# Reshaping a minibinder for a MarR family regulator

Our target is a MarR family transcriptional regulator from Actinomycetes.

Target sequence: MVRRLTPQHQLTLTQGSVLGELVRNGPRRMSVLAELEGVRQPSMTDLVRRLTRLGLVTRRMDPEDRRAVLIEATEAGRRYIEELVLAREEFLRERLSAMGPAERAAIEAALPALRQLVDPAERAKWEES

Starting binder: MTEEQKKALRGLVLLVMIMTDDPEVKKAALSFILVESGLVKKKEVNPSYYRHGKRLLERLINQ

Predicted structure:
Amino acid sequence: MVRRLTPQHQLTLTQGSVLGELVRNGPRRMSVLAELEGVRQPSMTDLVRRLTRLGLVTRRMDPEDRRAVLIEATEAGRRYIEELVLAREEFLRERLSAMGPAERAAIEAALPALRQLVDPAERAKWEES
Amino acid sequence: MTEEQKKALRGLVLLVMIMTDDPEVKKAALSFILVESGLVKKKEVNPSYYRHGKRLLERLINQ
Repeated sequence: MVRRLTPQHQLTLTQGSVLGELVRNGPRRMSVLAELEGVRQPSMTDLVRRLTRLGLVTRRMDPEDRRAVLIEATEAGRRYIEELVLAREEFLRERLSAMGPAERAAIEAALPALRQLVDPAERAKWEES
Repeated sequence: MTEEQKKALRGLVLLVMIMTDDPEVKKAALSFILVESGLVKKKEVNPSYYRHGKRLLERLINQ
């Protein structure tokens, strides 16, 4: 069983979302992160400072625009997200294996509906059912 | 809702209950599910929870 691994504190939902975005999609400008999270830029600036203090992100100059600053995940930030994903998968797997057959089957049968709800191209199937 | 939809929603709620023990994550996932299943209007939920719930569940299904 993988133990919960955090540097010093557990990240908030928004902190984890920002770090995950940077790990998955690479460096981003502060304004882009603020827009993606639906917050004002001063709030995102404060959030990025906190992630920087934790060693999970860093700032660097945009090579295509030397006046622009990009926020980027550090190697520690990448490890944090990777370990979080693995721990989440292990947590889910353990809970699924401890469930009875009826509950497990109910979850498995619901997965197509989840795809219908999350994917706009599939949404019509939910409404037709 | 149809009986098929009700069965699917019960399974999705169960999934949310077991995927995490964090109540904020549960609220986010449920906010998205309730809105997209048609049980509540989008304006009736916290927009931050809805956005995070969408991202959480998209990642879950697309892994």

Every structure and binding effect here comes from computation, not measurement.

## 1. Position 4

We begin with Glu4Leu, in the binder's first helix, and it underperforms the starting sequence in silico by a wide margin. Glu4 has no stable contact with the target, yet with leucine there, no reliable binding pose emerges. The contacts don't explain this, so we keep the start as the parent sequence.

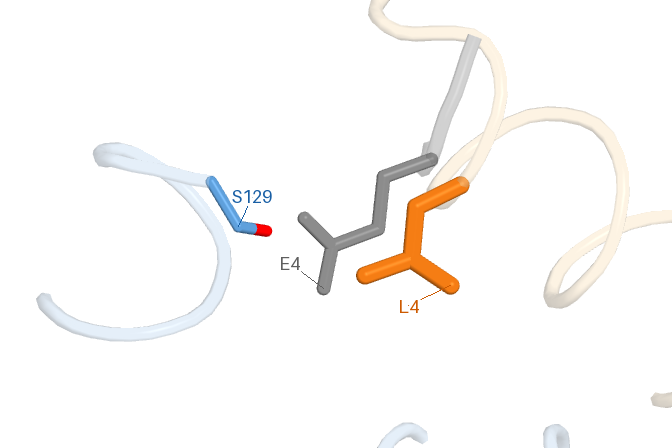
Glu4Leu near target Ser129, with the old side chain in gray, the new one in orange and target residues in blue. These views use one predicted model apiece and draw its polar contacts as dashes; only those that persist from model to model count as bonds in the text.

## 2. Position 25

With Val25Glu, in the second helix, predicted affinity is higher. Valine only grazes target Leu13. Glutamate rests against that leucine and forms a salt bridge with target Arg88, probably because it offers both a longer carbon stem and a negative tip. Although binder Ile61 loses touch with target Leu111, this variant becomes the parent sequence.

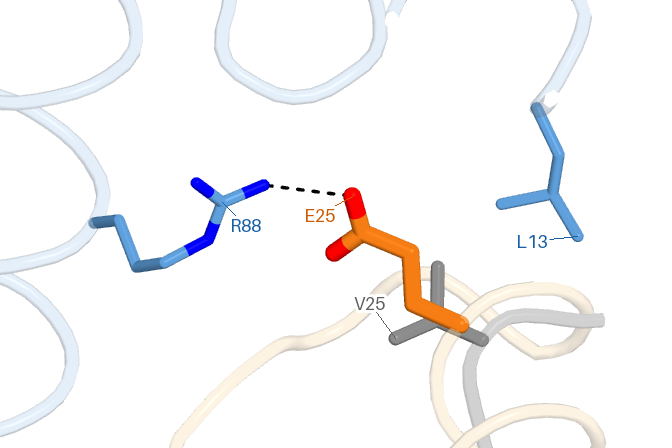
Val25Glu with target Leu13 and Arg88.

## 3. Position 14

Leu14Met leaves predicted affinity essentially unchanged. This first-helix residue stays against target Glu103 and Ile107, while both it and binder Ile18 let go of target Met99. Either hydrophobic side chain seems to serve, and we keep leucine.

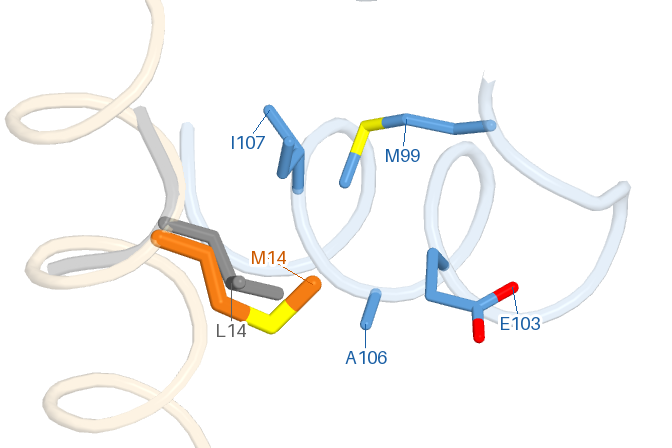
Leu14Met with target Met99, Glu103, Ala106 and Ile107.

## 4. Positions 11, 12 and 21

Next comes Gly11Ile/Leu12Ile/Asp21Ser, which badly underperforms in silico, with no trustworthy pose. In the parent sequence, Gly11 skims target Ala106, Ile107 and Ala110, Leu12 lies against target Ala110 and Leu114, and loop residue Asp21 meets target Phe91. Branched isoleucines might crowd the meeting helices, but we cannot single out a swap. None is kept.

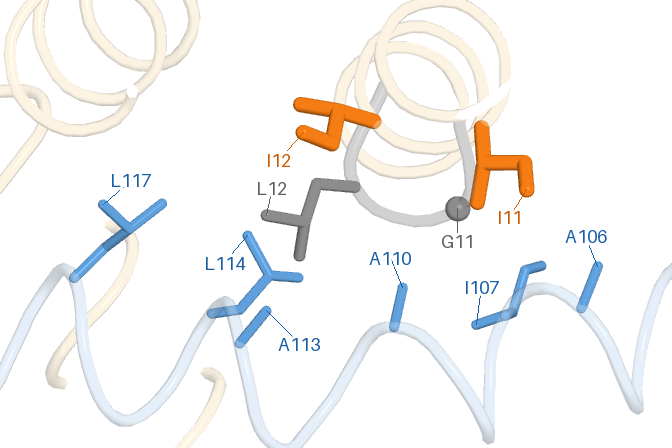
Gly11Ile and Leu12Ile with target Ala106, Ile107, Ala110 and Leu114.

## 5. Position 25

For Glu25Asp, predicted affinity is lower. Aspartate, one carbon shorter, keeps the salt bridge to target Arg88 but no longer reaches target Leu13. Elsewhere, binder Asp21 and Arg55 gain salt bridges, while binder His52 loses its hydrogen bond to target Glu37. So length appears to matter as well as charge, and glutamate stays.

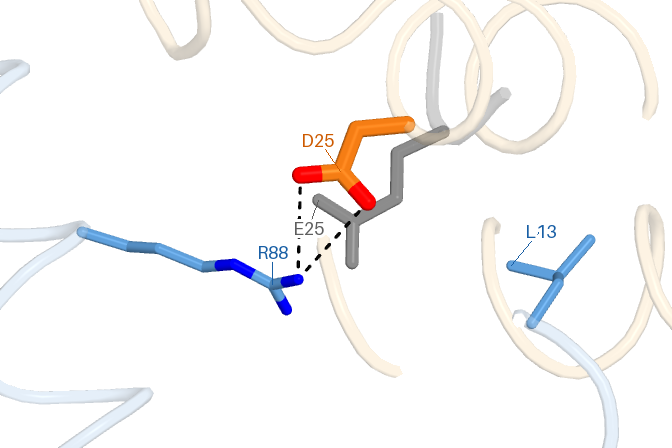
Glu25Asp with target Leu13 and Arg88.

## 6. Positions 9, 12, 25 and 60

Leu9Ile/Leu12Lys/Glu25Arg/Leu60Asn sends predicted affinity far lower, and the complex cannot be modelled with confidence. In the parent sequence, Leu9 touches target Trp126 and Leu60 brushes target Leu92. Lys12 would bring charge to the hydrophobic patch around target Leu114, and Arg25 would face target Arg88 with a like charge. Both are plausible culprits, neither is isolated, and we drop the variant.

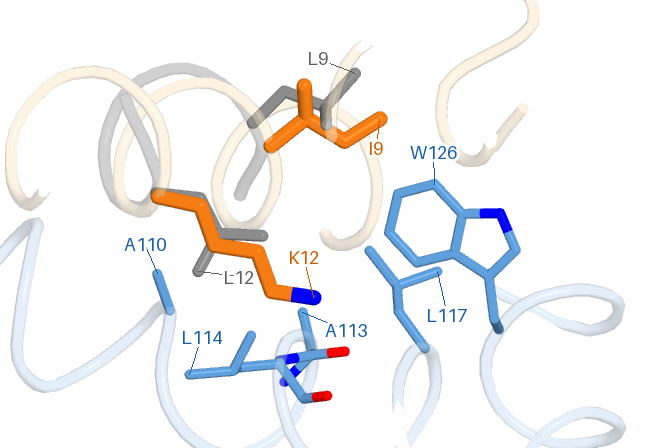
Leu9Ile and Leu12Lys, overlaid on the parent's pose, with target Ala110, Leu114, Leu117 and Trp126.

## 7. Positions 5, 12, 18 and 36

Gln5Lys/Leu12Met/Ile18Ala/Glu36Ala outperforms the parent sequence in silico. Lys5 preserves glutamine's contact and backbone hydrogen bond with target Trp126, and adds the same with target Ser129. Met12 leaves target Ala110, keeps Leu114 and extends to Ala113 and Leu117, a nonpolar surface suited to its flexible chain.

The other swaps give something up. Ile18 nestles among target Leu92, Arg95, Leu96, Met99 and Ile107, whereas alanine only skims that region. Ala36 retains target Leu117 but loses the salt bridge and hydrogen bond to target Arg123. We can credit only the combination, which becomes the parent sequence.

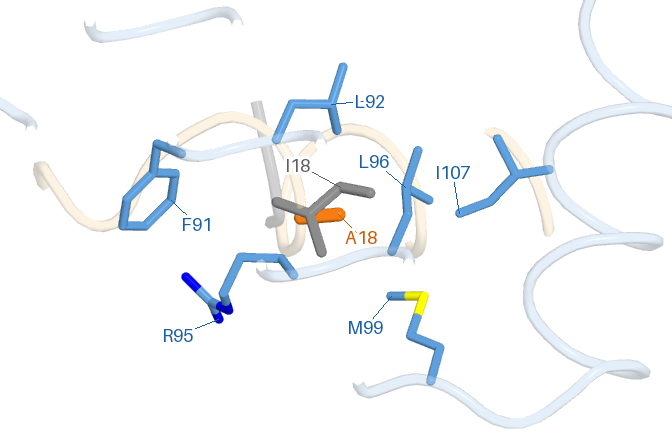
Ile18Ala with target Phe91, Leu92, Arg95, Leu96, Met99 and Ile107.

## 8. Positions 12, 24 and 52

Met12Tyr/Glu24Phe/His52Ala underperforms severely in silico and yields no dependable pose. A rigid tyrosine may not fit where methionine lies along target Ala113, Leu114 and Leu117. But binder Glu24 and His52 both touch target Leu13, and reshaping those contacts could matter just as much. The parent sequence stands.

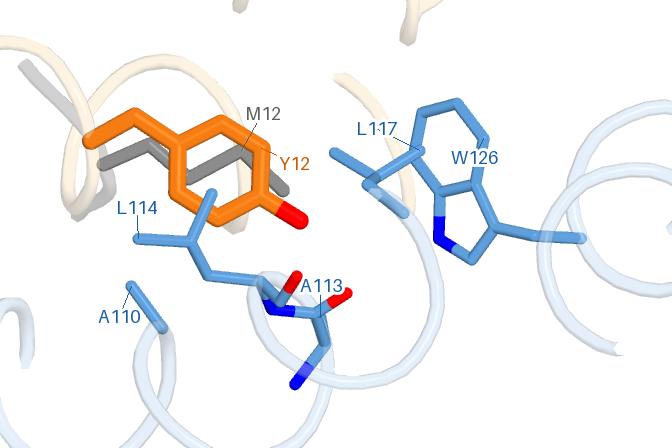
Met12Tyr with target Ala113, Leu114 and Leu117.

## 9. Positions 14, 25 and 52

With Leu14Lys/Glu25Val/His52Lys, predicted affinity is much lower, and the binder's placement is uncertain. Lysines replace the residues touching target Ile107 and Leu13, and valine cannot pair with target Arg88. The starting binder has Val25 and still docks, so that swap alone is unlikely to be the whole story. We keep none of them.

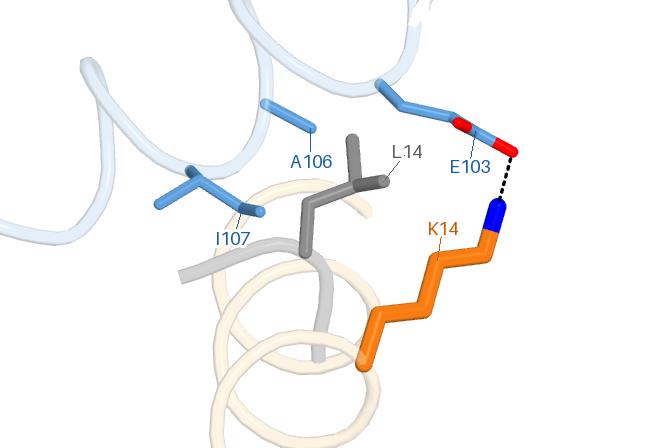
Leu14Lys with target Glu103, Ala106 and Ile107.

## 10. Positions 55, 56 and 60

In the third helix, Arg55Lys/Leu56Met/Leu60Phe gives higher predicted affinity. Lys55 keeps the hydrogen bond to target Ser17 and restores a salt bridge with target Glu37, which arginine makes at the start but not in the current parent sequence. Met56, like leucine, only brushes target Arg88. Phe60 stays lightly against target Leu92 and now grazes Leu111, which binder Ile61 also regains. Charge pairing and fuller packing may both contribute, and we carry all three swaps forward.

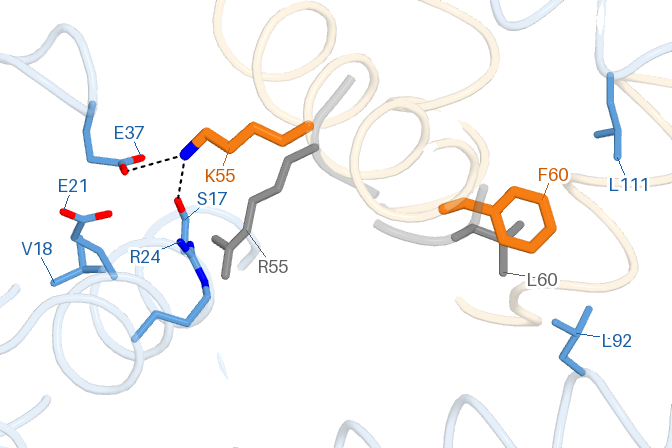
Arg55Lys and Leu60Phe with target Ser17, Glu37, Leu92 and Leu111.

## 11. Positions 11, 18, 19 and 25

Gly11Glu/Ala18Glu/Met19Phe/Glu25Leu heavily underperforms in silico, with no credible pose. The glutamates would put charge near target Ile107 and Leu92, where glycine and alanine make only light contact. Phe19 adds bulk near target Phe91, and Leu25 forfeits the pairing with target Arg88. Any of these could hurt, and we set the variant aside.

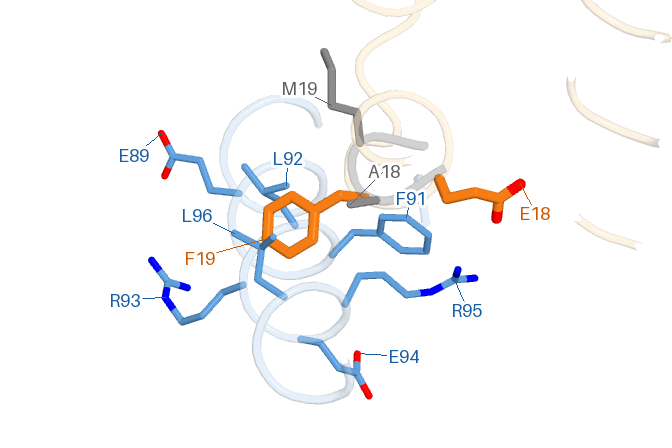
Ala18Glu and Met19Phe, overlaid on the parent's pose, with target Phe91, Leu92, Arg95 and Leu96.

## 12. Positions 8, 15 and 25

Predicted affinity is far lower for Ala8Glu/Leu15Met/Glu25Ile, which finds no convincing pose. Binder Ala8 sits lightly by target Ala110, Ala113 and Trp126, perhaps a poor place for a larger, charged group. Meanwhile, Met15 replaces a leucine resting on target Ile107, and Ile25 cannot form the salt bridge to target Arg88. The causes remain entangled, and the parent sequence stays.

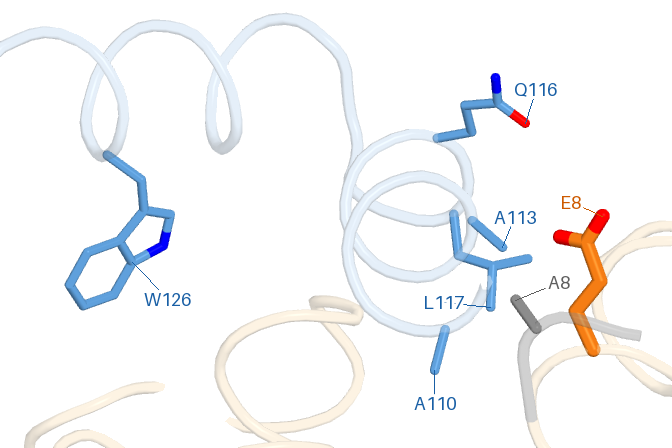
Ala8Glu with target Ala110, Ala113 and Trp126.

## 13. Position 11

On its own, Gly11Phe underperforms in silico. The ring makes fuller contact than glycine, lying against target Ala106, Ala109 and Ala110, and binder Arg51 and Phe60 gain contacts too. Those gains don't account for a loss. Perhaps the helices sit together best without a bulky side chain here, so we retain glycine.

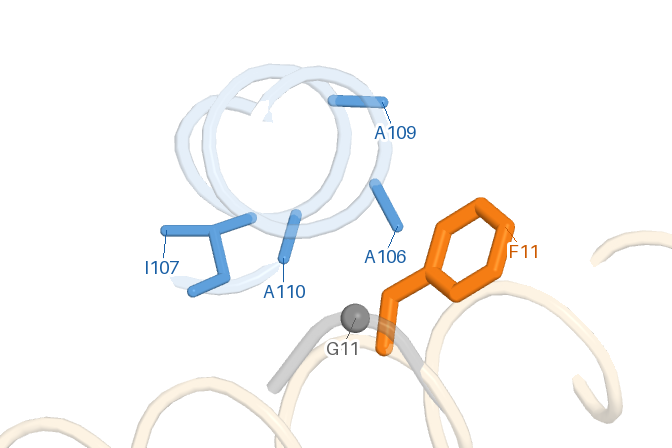
Gly11Phe with target Ala106, Ile107, Ala109 and Ala110.

## 14. Positions 9, 14, 28 and 58

Leu9Lys/Leu14Ala/Ala28Val/Glu58Ala brings a steep fall in predicted affinity. Lys9 loses leucine's hold on target Trp126, and Ala14 keeps target Ile107 but not Glu103. Val28 meets target Leu13 more fully, and Ala58 still touches target Val118. Thinner packing along the binder's first helix is a reasonable suspect, though untested alone. We discard the variant.

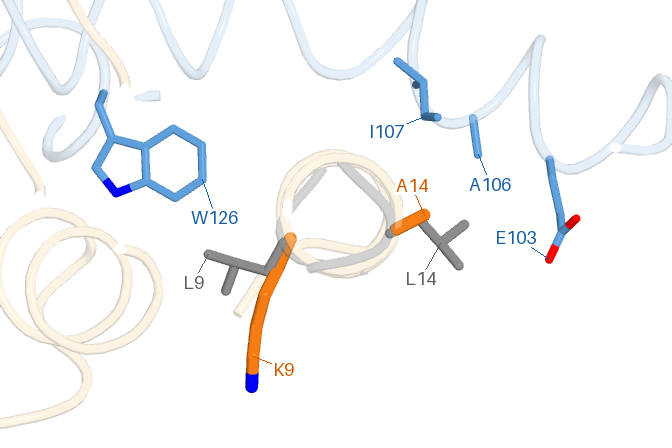
Leu9Lys and Leu14Ala with target Glu103, Ile107 and Trp126.

## 15. Position 36

The single swap Ala36Phe underperforms sharply in silico. Locally it looks attractive: this second-helix residue keeps target Leu117, adds Ala113 and Trp126, and makes a backbone hydrogen bond to that tryptophan. But look at its neighbours. Binder Leu9 loses target Trp126, and binder Met12 loses target Ala113 and Leu117, the very residues the ring now touches. It seems to displace the first helix's packing, so alanine stays.

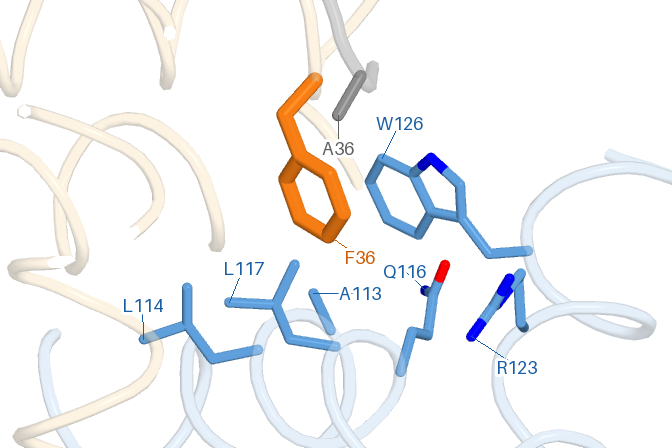
Ala36Phe with target Ala113, Leu117 and Trp126.

## 16. Position 58

Glu58Gln performs about as well as the parent sequence in silico. This third-helix residue still rests against target Val118 and adds a hydrogen bond to its backbone, while binder Ser37 loses target Leu117. The negative charge seems dispensable, but with no clear gain we keep glutamate.

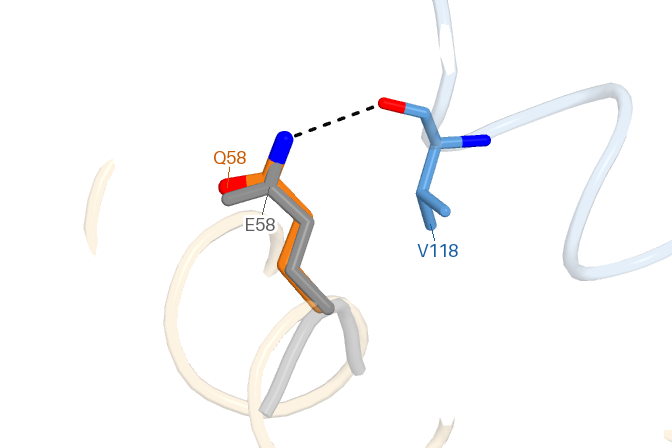
Glu58Gln with target Val118.

## What this target asks of a binder

The best design is the variant from step 10, which carries Gln5Lys/Leu12Met/Ile18Ala/Val25Glu/Glu36Ala/Arg55Lys/Leu56Met/Leu60Phe. Its interface is confidently modelled, and its predicted affinity is far higher than the starting binder's.

Final binder: MTEEKKKALRGMVLLVMAMTDDPEEKKAALSFILVASGLVKKKEVNPSYYRHGKKMLERFINQ

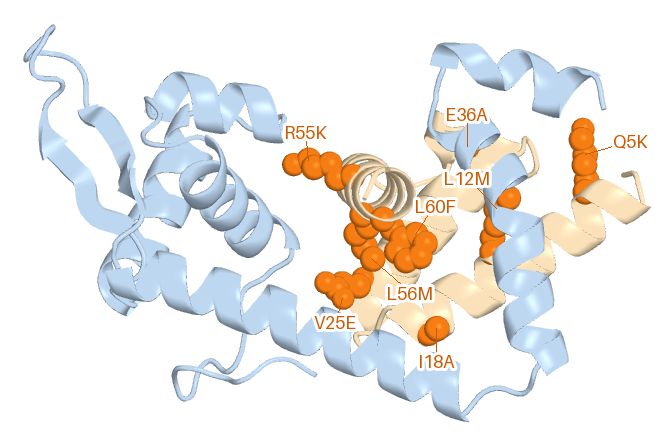
The whole final complex, with the target in pale blue, the binder in pale orange and side chains that differ from the start as orange spheres.

The predictions favor hydrophobic cover along the target's surface from Ile107 to Trp126. Binder Leu14 and Leu15 meet target Ile107, with methionine tolerated at 14. Binder Met12, Phe32, Leu57 and Ile61 cover the stretch from target Leu111 to Val118, and binder Leu9 and Ser37 meet target Trp126.

Around that core, they favor polar side chains with enough reach. The clearest case is binder Glu25 facing target Arg88, where glutamate beats both valine and aspartate. Binder Lys55, bridging target Ser17 and Glu37, and Lys5, reaching the backbone of target Trp126 and Ser129, also fit, though each arrives with other swaps.

They disfavor phenylalanine at binder positions 11 and 36, where glycine and alanine do better. Charges at positions 8, 9, 11, 12, 14 and 18 appear only in poorly performing combinations, so avoiding them is a more tentative lesson. Above all, the predictions favor a side chain that fits alongside its neighbours over one that adds contacts at their expense.